Engineer: The site on this lipoprotein SmpA/OmlA domain-containing protein from Cochleicola gelatinilyticus mixes acidic and hydrophobic side chains across helices and loops. A nanobody has to cover the greasy parts without stranding charges away from water. Residues are numbered sequentially along each chain.

The target is: MFRMKKIPLIYLLFVFLSSCNTTPEDNALSTIEFDSETWKQFDGDTYPFRETMYENILYNDSIRALSKNEIISLLGQPNRTNEDFLYYLIAEKKLGFWVLHTKTLVFKFNDTQKIEWIKIHE

The starting nanobody is: QVQLVQSGGGLVQAGGSLRLSCAASVRISDLLKVGWYRQAPGKQRELVADISFDGGTSYADSGKGRFTISRDNAKNTVYLQMNRLKPEDTAVYYCHAIKLGRVLEDAWGQGTQVTVSS

Predicted structure:
């Protein structure tokens, strides 16, 4: 449905261009440290910094140890929630007032309120 | 950087009690979650109990009803009260904390041995 994670292709292409003087830590926006207050910033229309930070959430073992309420304390109120899900809008592509695409960070919790998985929905 | 210093532990007869302490270098109220883990020889580290910033607690089945996690904000300390100890509770116990800051920080205590003799 959505674009696959680009891990294999990205590794091959970027190795040739950035191999000399820096570690790969700068090759993605993941070098921007997570900051709860920056994550929550809203400019009246978008969350301008979430796309620079969500990978630091997605793969973080300390975050995966958190309960639902601890995630809400960390990330703020979700844009949408269902019984066992939290949905955080990362980015939208718009044409005028029409929303063409959205990127959403989704948390699924199990019956003991532990994180079952964290995924990106586009 | 959060630093955690553990105290308590030691040798106890089955049926006895121990209280483990974990003192933090920051205010306990500034921590998102504090928990106790244990690791027995040849086993993986497992969660025993945790306490959330909002005071909510959770317990693993292995210690539910026997273990109590609590905090004392004035002393910057989290406690694990362990009652009715069994030989299978023998393990190294670690406290763990997660701080909400500019970045997520986590820290582990140095570990303390608990040995329950039959």
């Amino acid at each position: 449905m959505f674009r696959m994670k680009k891990i294999p292709l990205i590794y091959l292409l970027f190795v040739f261009l950035s191999s000399c003087n820096t570690t790969p830590e700068d090759n993605a926006l993941s070098t921007i440290e997570f900051d709860s207050e920056t994550w929550k910033q809203f400019d009246g229309d978008t969350y301008p910094f979430r796309e620079t930070m969500y990978e630091n959430i997605l793969y973080n073992d300390s975050i995966r140890a958190l309960s639902k309420n601890e995630i809400i304390s960390l990330l703020g109120q979700p844009n949408r929630t269902n019984e066992d899900f939290l949905y955080y809008l990362i980015a939208e592509k718009k044409l005028g007032f029409w929303v063409l695409h959205t990127k959403t960070l989704v948390f699924k919790f199990n019956d003991t309120q532990k994180i079952e998985w964290i995924k990106i929905h586009e | 950087q959060v630093q955690l210093v553990q105290s308590g532990g030691g040798l106890v007869q089955a049926g006895g009690s121990l209280r483990l302490s974990c003192a933090a270098s920051v205010r306990i109220s500034d921590l998102l979650k504090v928990g106790w883990y244990r690791q027995a020889p040849g086993k993986q580290r497992e969660l025993v109990a945790d306490i959330s910033f909002d005071g909510g607690t959770s317990y693993a089945d292995s210690g539910k009803g026997r273990f109590t996690i609590s905090r004392d904000n004035a002393k910057n300390t989290v406690y694990l009260q362990m009652n009715r100890l069994k030989p299978e509770d023998t393990a190294v116990y670690y406290c763990h904390a997660i701080k909400l800051g500019r970045v997520l920080e986590d820290a582990w205590g140095q570990g303390t041995q608990v040995t329950v003799s039959s």

Analyst: All structures and outcomes here are model predictions, so experiments might show something different. Each design is compared with its parent, the best design up to that point.

Engineer: What does S to A at position 52, in CDR2, do?

Analyst: It ranks worse, so the parent stays. The binder's S52 rests against target E70 and hydrogen-bonds to it. With alanine, the model cannot place the nanobody reliably, which suggests that the hydroxyl helps locate CDR2 on that carboxylate.

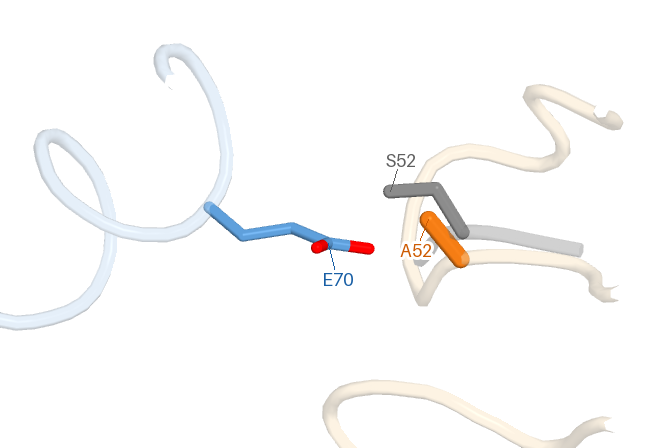
S to A at position 52 beside target E70, with the old side chain gray, the new one orange and target residues blue. These views use one predicted model apiece and draw its polar contacts as dashes; the text counts only contacts that most of the models share.

Engineer: And R to H at position 102, in CDR3?

Analyst: The predicted effect is neutral, and arginine is kept. Its salt bridge with target D35 becomes a hydrogen bond from histidine. Apparently a polar partner for that aspartate can serve without a full positive charge.

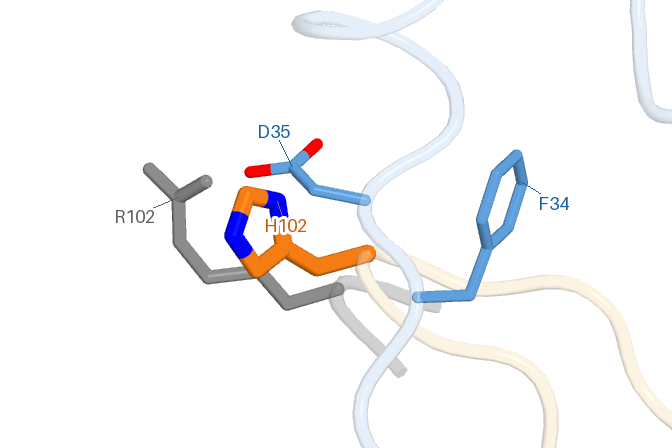
R to H at position 102, with target F34 and D35.

Engineer: How about S to Y at position 58, in CDR2?

Analyst: That is predicted to strengthen binding, and the design becomes the parent. Serine has no lasting contact with the target, whereas tyrosine lies against target T112 and K114. Its ring probably covers the threonine's methyl group and the lysine's hydrocarbon stem. In CDR3, the binder's I98 also gains contact with target L66.

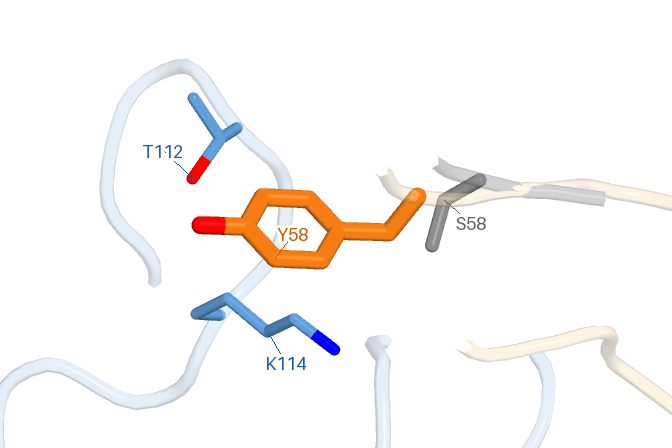
S to Y at position 58, with target T112 and K114.

Engineer: What comes of V to T at position 103, in CDR3?

Analyst: It ranks better and is carried forward. Both side chains only graze target E33 and F34, so the local contacts offer little explanation, though a hydroxyl may suit this acidic edge better than a methyl. Elsewhere, the binder's K33 gains a hydrogen bond to the backbone of target A65, and its L104 gains contact with target L74.

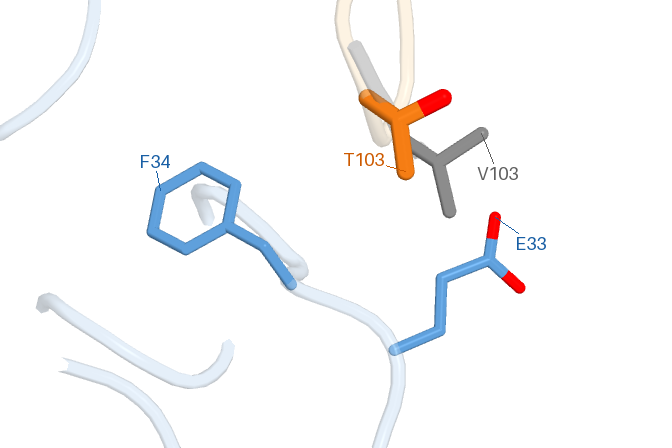
V to T at position 103, with target E33 and F34.

Engineer: Suppose we pair L to H at position 32, in CDR1, with T to H at position 103.

Analyst: The predicted effect is negative, so neither is kept. H103 hydrogen-bonds to the backbone of target F34 and meets target D35. But where the binder's L32 sits against target L66 and E70, histidine merely brushes E70. The nanobody shifts, and its S52 and F53 lose packing against target E70 and N69 respectively. Giving up a hydrophobic contact is a plausible cost, but the substitutions cannot be judged separately.

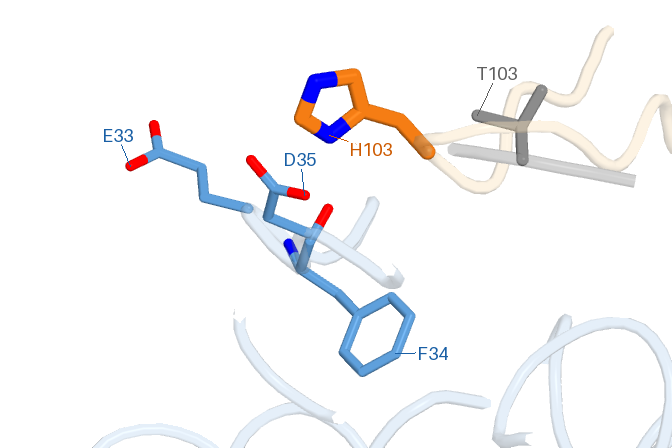
T to H at position 103, with target E33, F34 and D35.

Engineer: What about R to Y at position 102?

Analyst: By the model, this design is much less likely to bind, and arginine stays. In the parent, R102 forms a salt bridge with target D35 and a backbone-to-backbone hydrogen bond with target S36. Tyrosine loses both and hardly reaches either residue. Since histidine bonds to D35 at no apparent cost, the likely problem is the missing polar pairing, more than the missing charge.

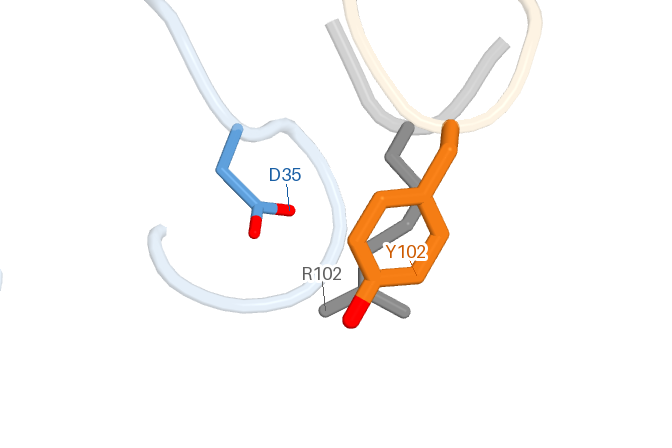
R to Y at position 102 near target D35, with the old binder laid onto the new pose.

Engineer: Take Y to L at position 58 together with L to F at position 104.

Analyst: The pair ranks far worse and is dropped. In the parent, Y58 covers target T112 and K114, while L104 nestles against target S62, I63 and L74. The altered nanobody has no dependable predicted placement. Leucine may cover too little at 58, or phenylalanine may be too bulky at 104, but this design cannot tell us which.

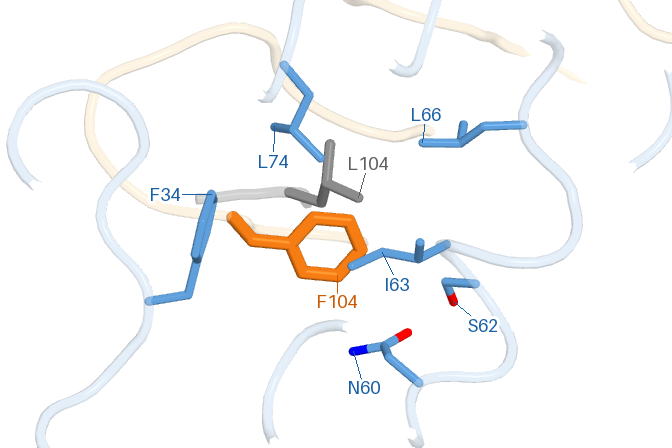
L to F at position 104, with target F34, N60, S62, I63, L66 and L74.

Engineer: And Y to T at position 58, by itself?

Analyst: It is predicted to weaken binding greatly, so tyrosine remains. Threonine loses target T112 and only skims target K114. The salt bridge between the binder's D50 and K114 disappears too, suggesting that the ring may also hold the lysine in position for its partner.

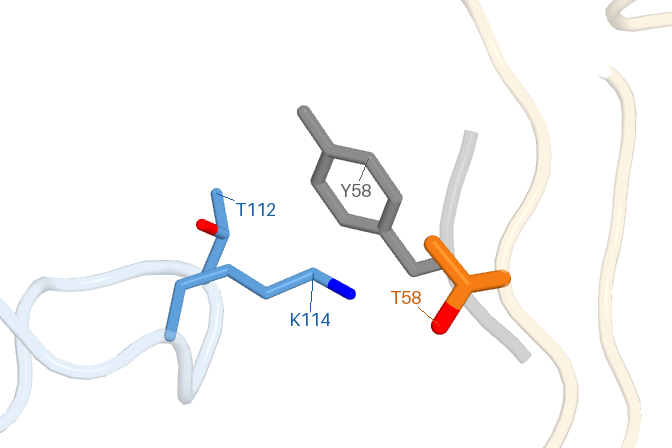
Y to T at position 58, with target T112 and K114.

Engineer: What happens with K to S at position 33, in CDR1?

Analyst: The predicted effect is strongly negative, and the parent stands. The binder's K33 lies along target L66 and E70, forms a salt bridge with E70 and hydrogen-bonds to the backbone of target A65. With serine, the model finds no convincing arrangement of the complex. Lysine's reach and charge seem to outweigh any repulsion from target K114 nearby.

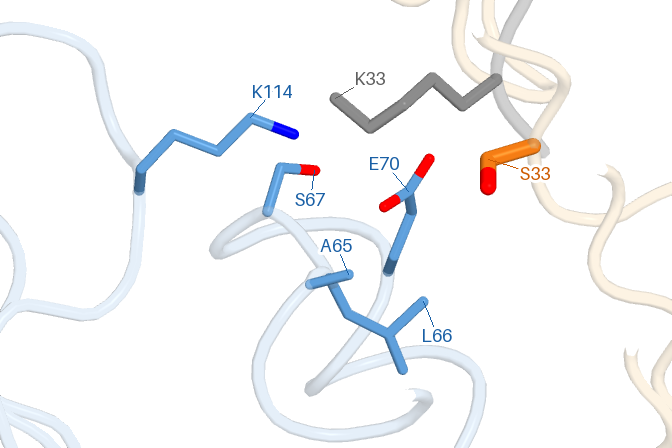
K to S at position 33, with target A65, L66, S67, E70 and K114.

Engineer: How does D to S at position 106, in CDR3, fare?

Analyst: It ranks worse and is not adopted. Both aspartate and serine hydrogen-bond to target S62, so the direct contact does not account for the difference. The binder's K33 loses its bond to the backbone of target A65, though that need not be the cause.

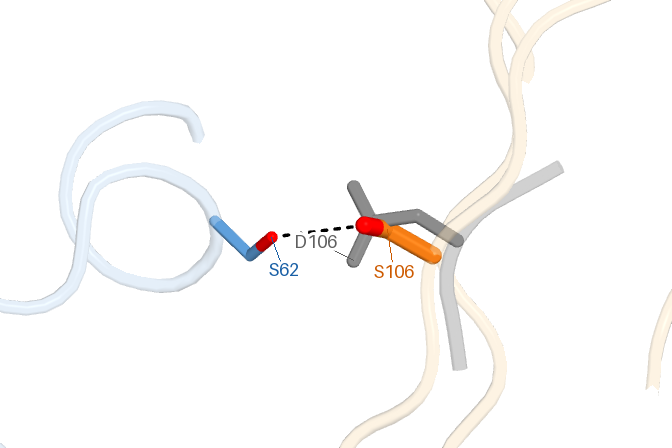
D to S at position 106, with target S62.

Engineer: And T to K at position 103?

Analyst: It is predicted to be harmless but no help, so threonine stays. Lysine turns a glancing contact into salt bridges with target E33 and D35, and the binder's G101 and R102 gain backbone hydrogen bonds to target S36. Meanwhile, its L100 leaves target L74. That loss may offset the gains, and salt bridges often add little where water competes for the charges.

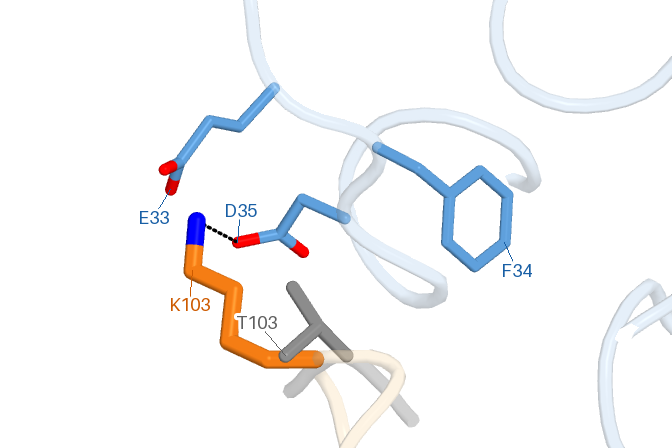
T to K at position 103, with target E33, F34 and D35.

Engineer: What about L to G at position 100 with D to A at position 106, both in CDR3?

Analyst: Together they are predicted to be helpful, and this design becomes the parent. Position 100 gives up its contact with target L74, and position 106 trades its hydrogen bond to target S62 for a faint touch. The bond from the binder's K33 to target A65 goes as well. In return, the backbone of the binder's G101 bonds to target S36, and its R102 settles against target E37. Glycine may let the loop bend into a better fit, or removing the aspartate may help near an acidic surface, but neither substitution can be credited alone.

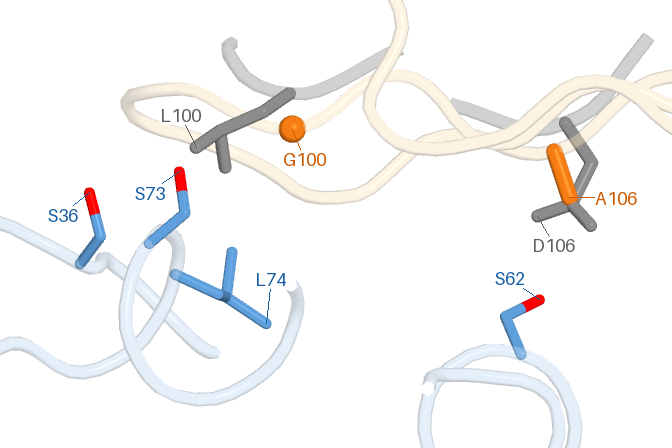
L to G at position 100 and D to A at position 106, with target S36, S62, S73 and L74.

Engineer: What if position 58 goes back from Y to S?

Analyst: The design is less likely to bind, by the model, so tyrosine is retained. Contact with target T112 and K114 vanishes with the ring. This mirrors the earlier gain and suggests that tyrosine still contributes alongside the altered CDR3.

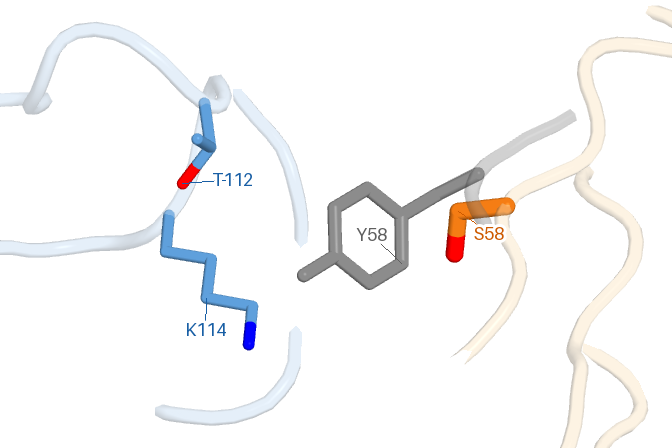
Y to S at position 58, with target T112 and K114.

Engineer: Consider D to N at position 50, in CDR2, plus A to I at position 106.

Analyst: That combination is predicted to be very harmful and is set aside. Neutral asparagine loses the salt bridge with target K114, and the binder's Y58 slips off target T112. Isoleucine makes fuller contact with target S62 than alanine does, but the binder's I98 loses S62 and its R102 loses target E37. Either the missing charge or crowding in CDR3 could be responsible.

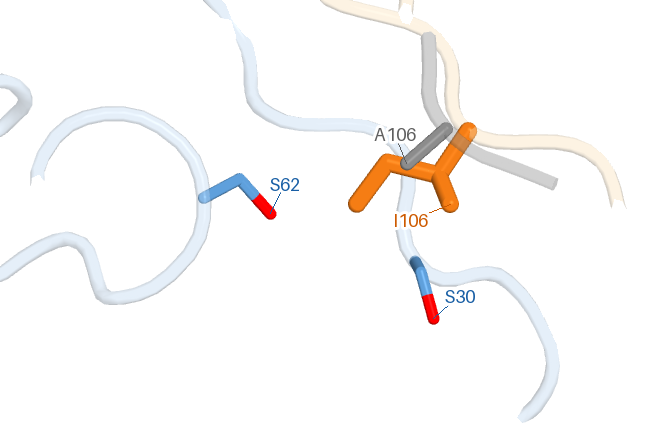
A to I at position 106, with target S30 and S62.

Engineer: What does L to Q at position 104 do?

Analyst: It ranks far worse, and leucine stays. The binder's L104 sits against target I63 and L74, and with glutamine the model cannot settle on how the proteins meet. A polar amide is probably a poor match for those hydrocarbon side chains, which offer it no hydrogen bonds.

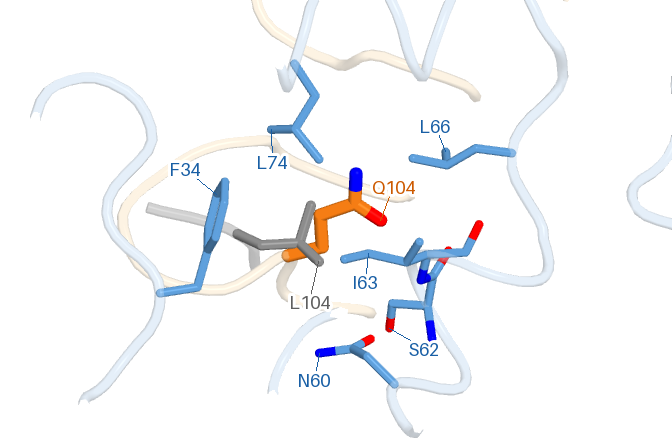
L to Q at position 104, with the variant laid onto the parent's pose beside target F34, N60, S62, I63, L66 and L74.

Engineer: And I to V at position 28, in CDR1?

Analyst: Predicted binding is essentially unchanged, so the parent is kept. Neither residue has a persistent contact with the target, and trimming one carbon here seems not to disturb the interface.

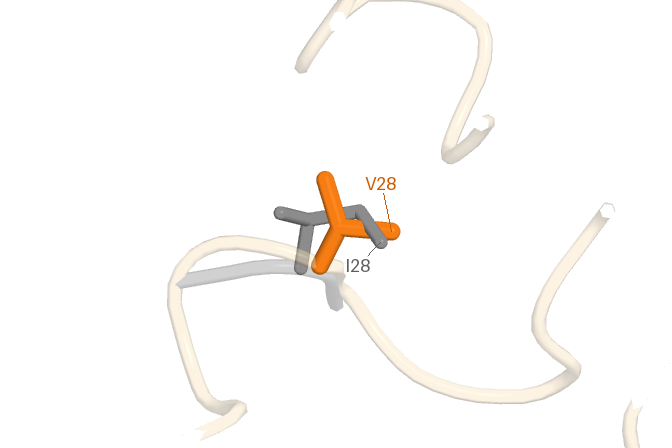
I to V at position 28, with no target residue close enough to be drawn.

Engineer: How about G to S at position 56, in CDR2?

Analyst: It ranks about level with the parent, and glycine remains. Neither residue engages the target consistently, so the added hydroxyl has no evident partner there.

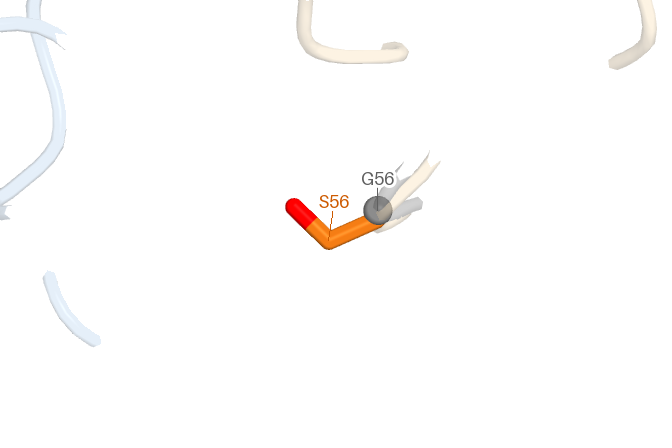
G to S at position 56, with no target residue near enough to show.

Engineer: What is the effect of A to H at position 106?

Analyst: It is predicted to weaken binding sharply, so alanine stays. Histidine presses against target S62 and hydrogen-bonds to it, and the binder's K33 regains its bond to target A65. Yet the binder's I98 loses S62, as it does in the design with isoleucine at 106. A bulky residue here may displace a more useful neighbour, although size cannot explain why serine ranks below aspartate.

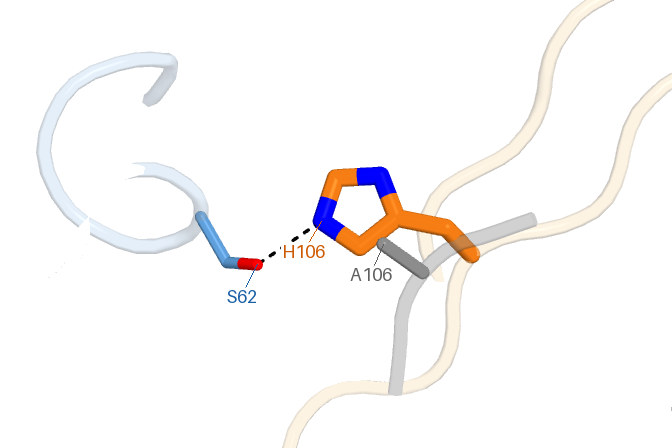
A to H at position 106, with target S62.

Engineer: Which design is best overall?

Analyst: The one combining S to Y at position 58, L to G at position 100, V to T at position 103 and D to A at position 106. It ranks far better than the start, though its predicted interface carries only moderate confidence.

Its sequence is: QVQLVQSGGGLVQAGGSLRLSCAASVRISDLLKVGWYRQAPGKQRELVADISFDGGTYYADSGKGRFTISRDNAKNTVYLQMNRLKPEDTAVYYCHAIKGGRTLEAAWGQGTQVTVSS

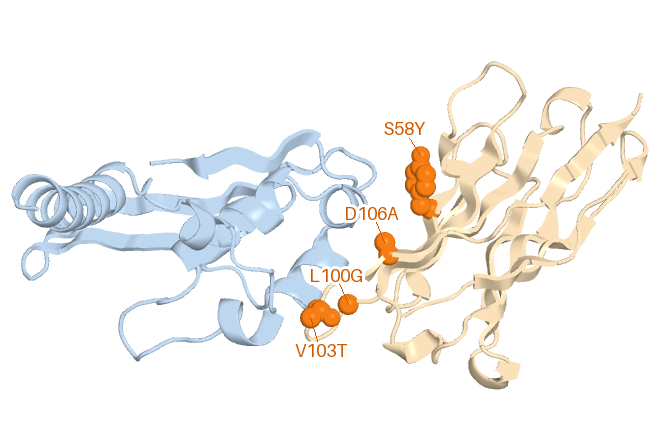
The whole final complex, with the target pale blue, the binder pale orange and side chains that differ from the start as orange spheres.

Engineer: So what does this target want from a binder?

Analyst: The predictions favor polar partners for its charges and well-fitted hydrophobic contacts between them. Target E70 calls for the binder's lysine at 33 and serine hydroxyl at 52, while target D35 takes arginine or histidine at 102. Tyrosine at 58 covers target T112 and K114, with the binder's D50 supplying a counter-charge. Leucine at 104 suits target I63 and L74. The binder's L32 and I98 cover target L66, although their individual contributions, like that of D50, are not isolated.

In CDR3, the model also prefers threonine to valine at 103, and glycine at 100 paired with alanine at 106. It disfavors serine at 33, alanine at 52, small residues at 58, tyrosine at 102, a polar amide at 104 and histidine, or probably other bulk, at 106. An extra hydrogen bond or salt bridge need not improve predicted binding, especially when a neighbour loses its packing.